# Nanobody substitutions against an Achromobacter Hpt domain-containing protein

The target was an Hpt domain-containing protein from Achromobacter.

Target sequence: LGRTLSELTGIAWESPAATGSAEDLKDGQAILDALRQTFLQSCKASLETLRHAQAQGDTAQLLAELHSLGGALNVFRVHDVARDCSELDQAVRQTGIAANAAAIDRLCDALRQMEQHLPPGT

Starting nanobody, numbered sequentially along the chain: EVQLVESGGGLVQPGGSLRLSCAASDYIENFAYLGWYRQAPGKGREFVAAILFNGRLNYADSVKGRFTISRDNSKNTVYLQMNSLRAEDTAVYYCAAVVLNDTPTIYWGQGTQVTVSS

Backbone model:
């Protein structure tokens, strides 16, 4: 799963539009850069939280994280991964963490791929 | 197309307070970014405060502790509560929002004037 953030989101991050002036576009690019960074950092944090909750058998924490992550993924138009979060939430409620280890691993792999686009030291 | 309309600006004395509103023509839950910028005469536009998709609140250092950004999703409105106003806060304040469509789009309001003068 070597998909880029642009492929995962369908968003042309390098070509934003703005409602006004060239200053609006310049300021808008800065906003978009900050959003990209924050989203990627959130994916890294979610990865860490999911793995910790899995290791501890902490179902409540894992479900809370899936909900929060799914919301963020939908805002960033990563709808297939957000749907995976929703389906995993349902499955974990029914059969627990251990029975769903493969699905949790796949989600964590998707998050790891996204975090690879973070610049160093951010 | 999203429209943003700012209101609540005006003339106020130093130390006073104002609350700015930014009404959006669409669901603000769907925005990845909701924020305030300001532009003083003869200066570039500068960041003031923002609410990000994950609920994180960011503030410029110059306004921390004095300004509070908030949102009311039921009214599709973003607020900027400005306390302890100073002459340096005089500017046109602009609301900004980001929608992450195929072509990410940044929407700006028309601005509302805030004047802090004794």
């Amino acid at each position: 799963l070597g998909r880029t953030l642009s492929e995962l989101t369908g968003i042309a991050w390098e070509s934003p539009a703005a409602t006004g002036s060239a200053e609006d576009l310049k300021d808008g690019q800065a906003i978009l850069d900050a959003l990209r960074q924050t989203f990627l950092q959130s994916c890294k944090a979610s990865l860490e939280t999911l793995r910790h909750a899995q290791a501890q058998g902490d179902t409540a924490q894992l479900l809370a994280e899936l909900h929060s992550l799914g919301g963020a993924l939908n805002v960033f138009r990563v709808h297939d991964v957000a749907r995976d979060c929703s389906e995993l939430d349902q499955a974990v409620r029914q059969t627990g963490i251990a029975a769903n280890a493969a699905a949790i691993d796949r989600l964590c792999d998707a998050l790891r791929q996204m975090e690879q686009h973070l610049p160093p030291g951010t | 197309e999203v429209q943003l309309v700012e209101s609540g600006g005006g003339l106020v004395q130093p130390g006073g307070s104002l609350r700015l509103s930014c009404a959006a023509s669409d669901y603000i839950e769907n925005f990845a970014y909701l924020g305030w910028y300001r532009q003083a005469p003869g200066k570039g536009r500068e960041f003031v405060a923002a609410i990000l998709f994950n609920g994180r609140l960011n503030y410029a250092d110059s306004v921390k502790g004095r300004f509070t950004i908030s949102r009311d999703n039921s009214k599709n409105t973003v607020y900027l509560q400005m306390n302890s106003l100073r002459a340096e806060d005089t500017a046109v304040y602009y609301c900004a929002a980001v929608v992450l469509n195929d072509t990410p789009t940044i929407y700006w309001g028309q601005g509302t004037q805030v004047t802090v003068s004794s």

All structures and binding effects here were computed, and only experiments could confirm them.

## Trial 1: F53L

F53L was predicted to bind worse than the starting design, which remained the reference. In the binder's CDR2, Phe53 had nestled among target residues Leu35, Thr38, Phe39, Ala72 and Phe76, whereas leucine reached only the target's Val75. Some CDR3 contacts also disappeared. The smaller side chain probably could not fill this largely hydrophobic, partly aromatic patch.

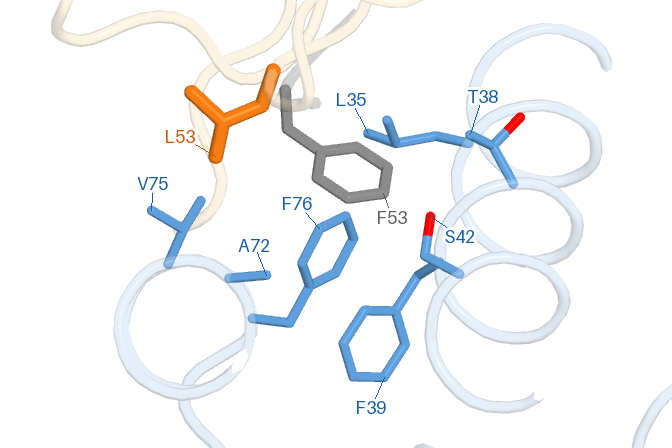
F53L is shown with the old side chain gray, the new one orange and target residues blue, including Leu35, Phe39, Val75 and Phe76. Dashes in these pictures mark polar contacts in a single prediction; only those that persist from model to model count as bonds in the text.

## Trial 2: N30S/L52F/N101E

The modelled interface improved with N30S/L52F/N101E, and this variant became the reference. In CDR2, Phe52 kept leucine's contacts with target Leu35 and Thr38 and extended along the helix to Ala34. Binder position 30 had no stable contact before or after, and position 101 still only grazed target Ile11 and Arg77.

Framework residues Gln39 and Arg45 gained contacts with target Glu23, while binder Ile106 lost its backbone hydrogen bonds. The broader ring at 52 was a plausible source of the gain, but no variant isolated it.

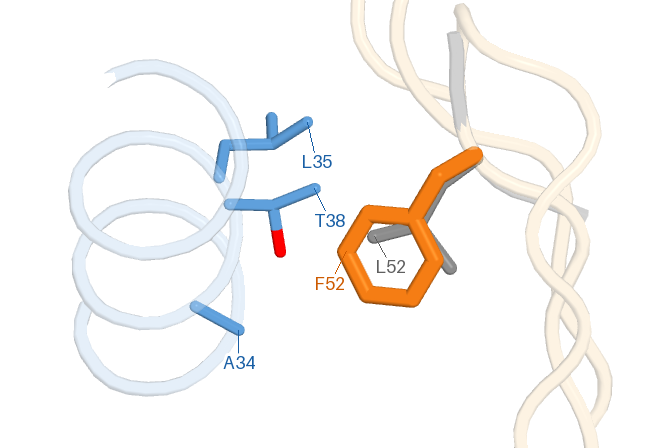
L52F is shown beside target Ala34, Leu35 and Thr38.

## Trial 3: N54Y/L100Q/D102W

N54Y/L100Q/D102W was predicted to bind far more weakly, and the variant could not be placed reliably on the target. In the reference, CDR3 Leu100 lay against target Ile11, Trp13, Val75 and Phe76. Binder Asp102 formed a salt bridge with target Arg77, while binder Asn54 was peripheral. Putting polar glutamine into a hydrophobic cluster may have been costly, although the three effects could not be separated.

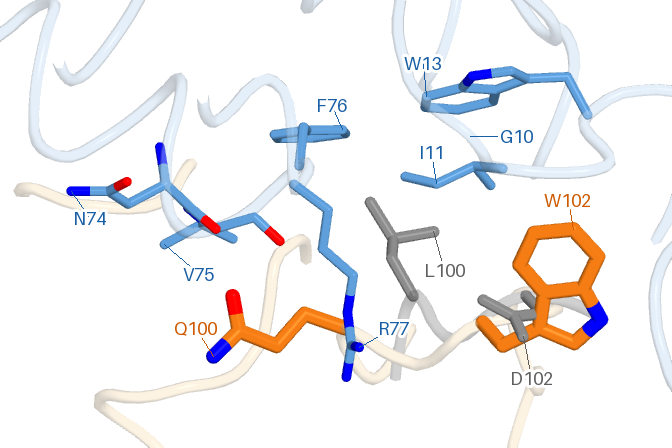
L100Q and D102W appear with target residues including Ile11, Trp13, Phe76 and Arg77.

## Trial 4: A32W/F53T/N54S

A32W/F53T/N54S was expected to hurt severely, and it yielded no trustworthy binding geometry. CDR1 Ala32 had touched target Leu35, where tryptophan may have been too bulky. Threonine at binder position 53 also removed the ring that had met target Phe39 and Phe76. Either change looked more disruptive than replacing the binder's barely engaged Asn54.

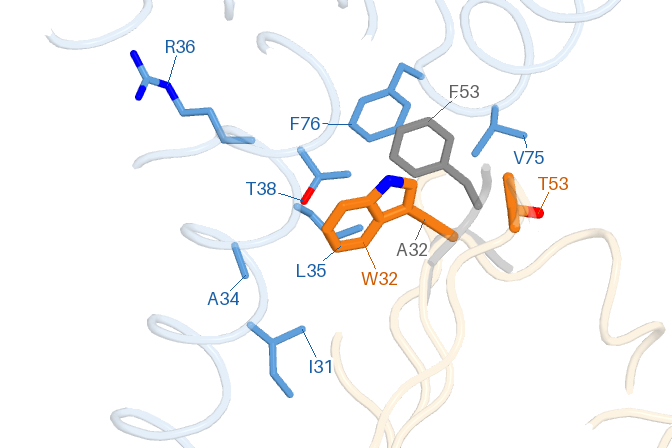
F53T and A32W are shown with the variant laid onto the reference pose, near target Leu35, Thr38, Val75 and Phe76.

## Trial 5: F52Y/D102E/P104V

Predicted binding was essentially unchanged by F52Y/D102E/P104V, so the reference stayed. Binder Tyr52 covered target Ala34, Leu35 and Thr38 just as phenylalanine had, suggesting that either ring suited this surface. In CDR3, Glu102 kept the backbone hydrogen bond to target Ala12 but lost the salt bridge to Arg77. Binder Val104 retained target Leu32 while giving up proline's contacts with Ile11 and Ala12. The salt bridge seemed dispensable in this combination.

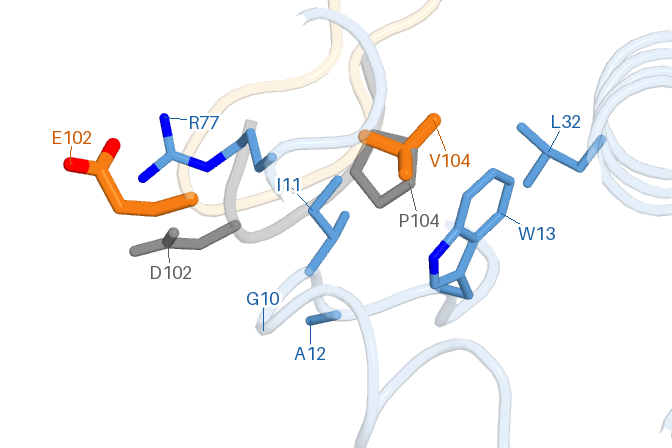
P104V and D102E are drawn with target Ile11, Ala12, Leu32 and Arg77.

## Trial 6: N54Y/R56Y/L100R

With N54Y/R56Y/L100R, the nanobody was predicted to bind far worse, and its placement became uncertain. The substitutions replaced the binder's marginal Asn54, removed the CDR2 arginine that had hydrogen-bonded to target Thr38, and put a charge at binder position 100. Arginine there would presumably have fitted poorly among target Ile11, Trp13 and Phe76, with positively charged Arg77 nearby. N54Y was also present in trial 3, however, so it could not be excluded as a cause.

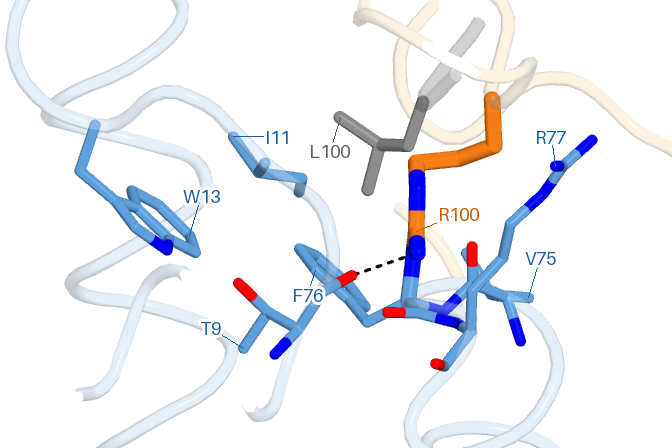
L100R is shown among target Ile11, Trp13, Val75, Phe76 and Arg77.

## Trial 7: R56T

R56T was expected neither to help nor to hurt, and it was not kept. Binder Arg56 had donated a hydrogen bond to target Thr38, while the shorter threonine made no lasting contact. That bond apparently contributed little, as often happens when water can satisfy the same polar groups.

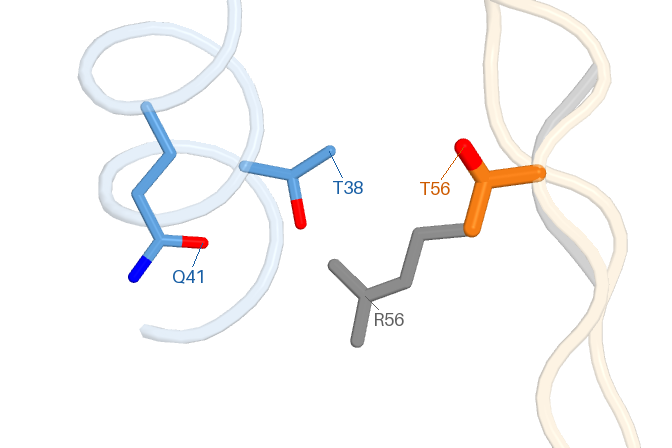
R56T appears beside target Thr38 and Gln41.

## Trial 8: A32M/F53G/I106F

A32M/F53G/I106F was predicted to bind much more weakly, with no dependable model of the complex. Glycine stripped away the binder's Phe53 side chain altogether. The other substitutions added bulk where binder Ala32 had met target Leu35, and where CDR3 Ile106 had rested on target Gly28 and Leu32. A cavity at one site and crowding at the others could each have contributed.

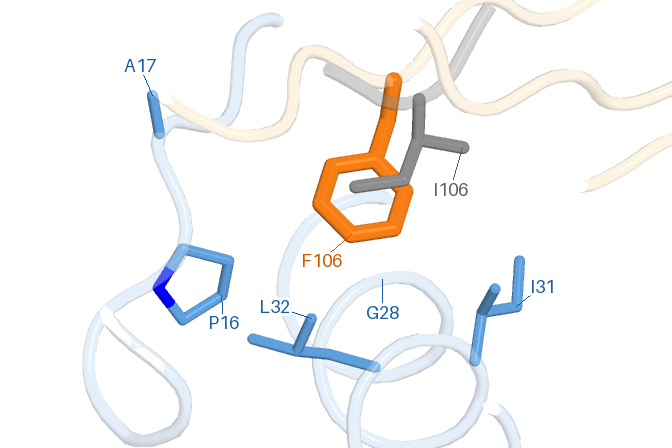
I106F is drawn with target Pro16, Ala17, Gly28, Ile31 and Leu32.

## Trial 9: F52G/F53W/D102N

The modelled interface deteriorated with F52G/F53W/D102N. Binder Trp53 still occupied the aromatic patch, adding target Ser42 and Val75 but losing Leu35. Binder Gly52 and Asn102, however, kept none of their predecessors' steady contacts. The nanobody also shifted, losing framework hydrogen bonds to target Glu23. A larger ring at 53 apparently did not offset these losses, though its own effect remained unknown.

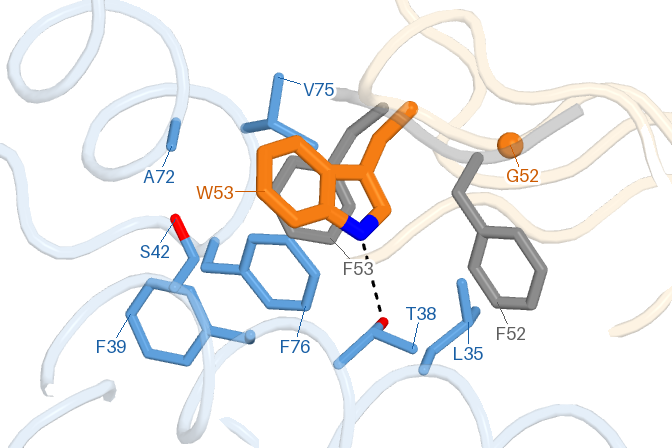
F53W and F52G are shown against target Leu35, Thr38, Phe39, Ser42 and Phe76.

## Trial 10: L100I

L100I was predicted to bind more tightly and was carried forward into the reference. In CDR3, isoleucine kept leucine's contacts with target Ile11 and Phe76, but traded Trp13 and Val75 for packing and a backbone hydrogen bond with Arg77. Binder Val98 gained target Leu32, while binder Asp102 lost its backbone bond to target Ala12. Branching closer to the backbone may have seated the loop more favorably while preserving its hydrophobic character.

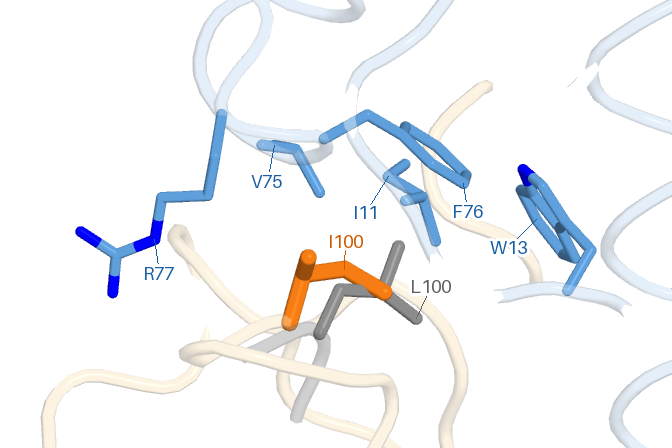
L100I appears with target Ile11, Trp13, Val75, Phe76 and Arg77.

## Trial 11: V98P

V98P was expected to hurt relative to the new reference. At this CDR3 position, proline kept target Leu35 but exchanged Leu32 for Ile31. Binder Phe53 lost target Leu35 and binder Ile100 lost target Phe76, even as binder Asp102 recovered its polar contacts. Proline's constrained backbone may have disturbed hydrophobic packing that mattered more than those bonds.

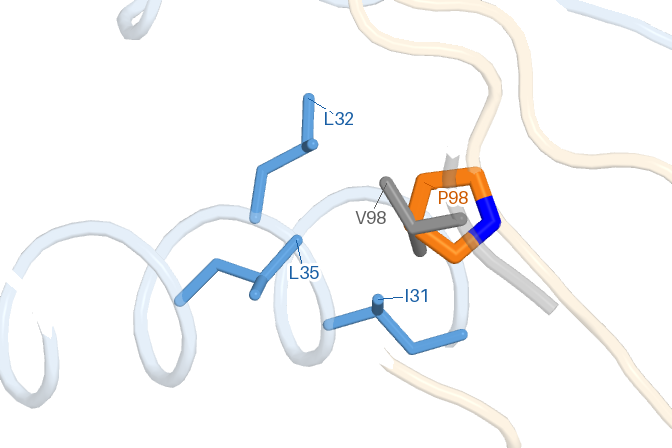
V98P is shown beside target Ile31, Leu32 and Leu35.

## Trial 12: T103R

T103R was predicted to bind about as well as the reference and was not adopted. CDR3 Thr103 had no persistent partner, whereas arginine hydrogen-bonded to the backbone of target Pro16 and leaned on Ala17. Binder Pro104 and Thr105 also engaged that alanine. These extra contacts brought no evident benefit, perhaps because ordering a flexible side chain against a target loop carried its own cost.

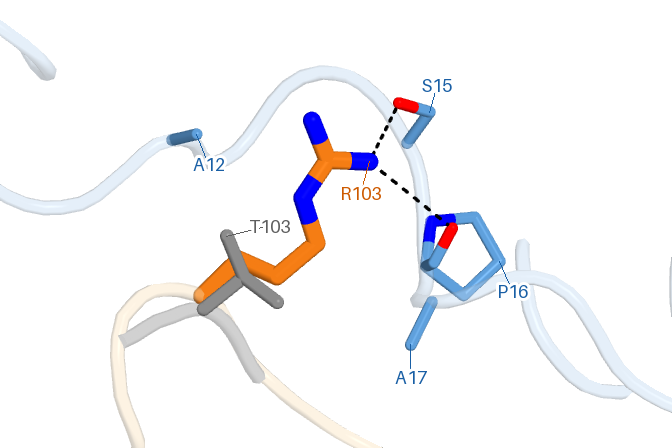
T103R is drawn near target Ala12, Ser15, Pro16 and Ala17.

## Trial 13: Y33W/F53V/I100S

The modelled interface deteriorated sharply with Y33W/F53V/I100S. Binder Val53 reached only target Ala72 and Val75, leaving most of phenylalanine's patch uncovered. Binder Ser100 hydrogen-bonded to the backbone of target Val75 but abandoned Ile11, Phe76 and Arg77. In CDR1, Trp33 touched target Leu35 instead of Ile31. Shrinking two hydrophobic anchors together was the likeliest explanation, though the blame could not be divided.

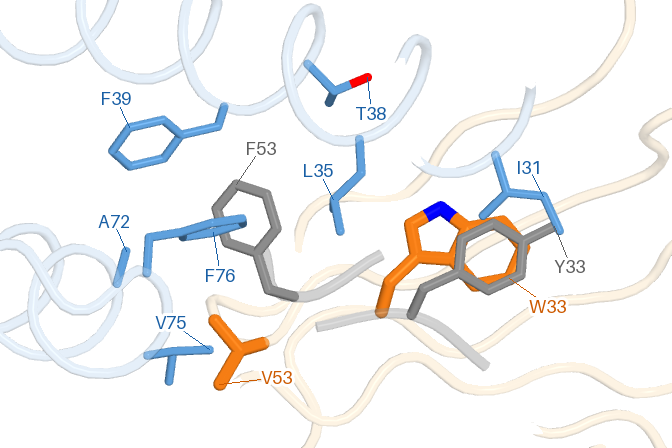
F53V and Y33W appear with target residues including Ile31, Leu35, Ala72 and Val75.

## Trial 14: I106L

I106L made no appreciable difference to predicted binding, and isoleucine stayed. The CDR3 side chain moved from target Gly28 and Leu32 to Ile31, which binder Trp108 stopped touching. Other nearby contacts rearranged too, suggesting that this stretch of helix accepted more than one aliphatic packing arrangement.

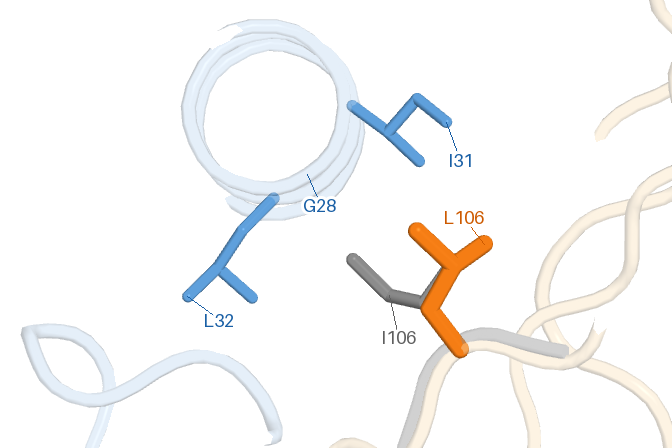
I106L is shown with target Gly28, Ile31 and Leu32.

## Trial 15: T103L

The modelled interface was no better or worse with T103L, so the reference held. Leucine merely brushed target Ala12, where threonine had made no steady contact. Together with trial 12, this suggested that binder position 103 tolerated quite different chemistry.

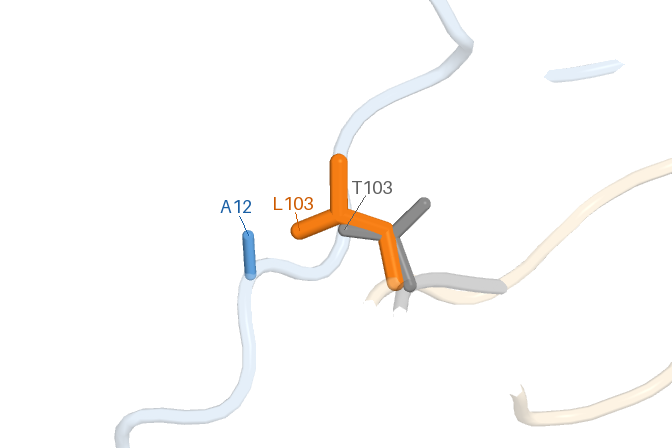
T103L appears next to target Ala12.

## Trial 16: F31Y

F31Y was expected to be neutral and was left out. Both rings at this CDR1 position only skimmed target Val75, so the added hydroxyl apparently found nothing on the target to bond with or obstruct.

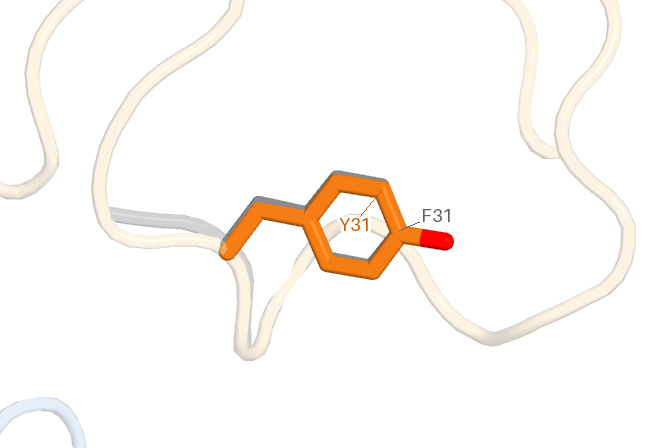
F31Y is shown alone, with no target residue close enough to draw.

## Trial 17: E29R/F31V/A32Y

E29R/F31V/A32Y was predicted to bind far worse. CDR1 positions 29 and 31 lost their faint contact with target Val75. Binder Tyr32 kept alanine's contacts with target Leu35 and Phe76, and added packing and a hydrogen bond to the backbone of Val75. Meanwhile, binder Phe53 lost target Ser42 and Ala72, and framework Tyr37 lost target Asp27. Tyrosine may have crowded the ring at 53, but the contacts did not fully explain so large a decline.

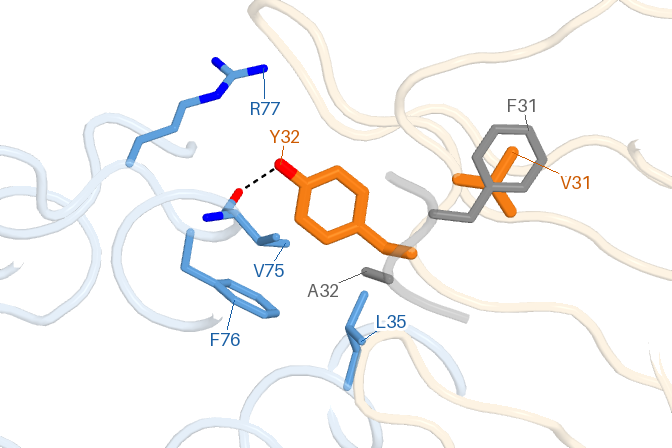
A32Y and F31V are drawn with target Leu35, Val75, Phe76 and Arg77.

## The final design: N30S/L52F/L100I/N101E

The best design was the reference from trial 10. It was predicted to bind far better than the starting nanobody, with a confidently modelled interface.

Final sequence: EVQLVESGGGLVQPGGSLRLSCAASDYIESFAYLGWYRQAPGKGREFVAAIFFNGRLNYADSVKGRFTISRDNSKNTVYLQMNSLRAEDTAVYYCAAVVIEDTPTIYWGQGTQVTVSS

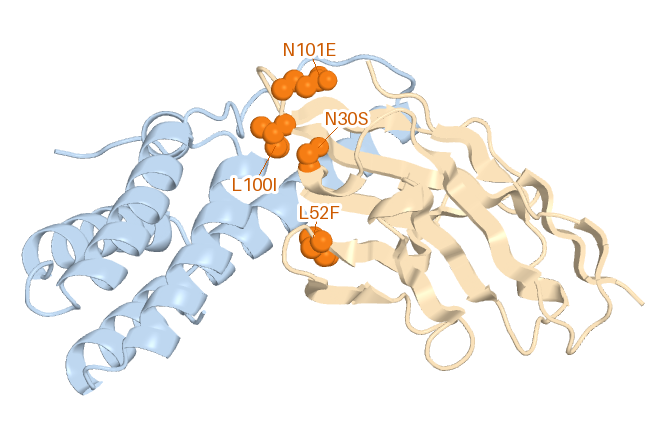
The final complex shows the target in pale blue and the binder in pale orange, with side chains that differ from the start as orange spheres.

## What the predictions favored

The predictions favored close hydrophobic packing on the target's helices. In the binder, that meant Phe53 against target Leu35, Phe39, Ala72 and Phe76, and an aromatic ring at 52 over target Ala34, Leu35 and Thr38. At binder position 100, beside target Ile11, Phe76 and Arg77, isoleucine was preferred to leucine.

Binder Val98, Pro104 and Ile106 covered target Leu32, while binder Tyr33, Tyr37 and Trp108 covered target Ile31. Framework Arg45 supplied a positive charge for target Asp24 and Asp27, although it was never varied.

The clearest things to avoid were a smaller side chain at binder position 53 and proline at 98. Bulky residues at 32, glycine at 52 and polar or charged residues at 100 were also disfavored, though only tested in combinations. Losing a hydrogen bond at 56 or adding one at 103 mattered little to predicted binding, so preserving the hydrophobic fit came first.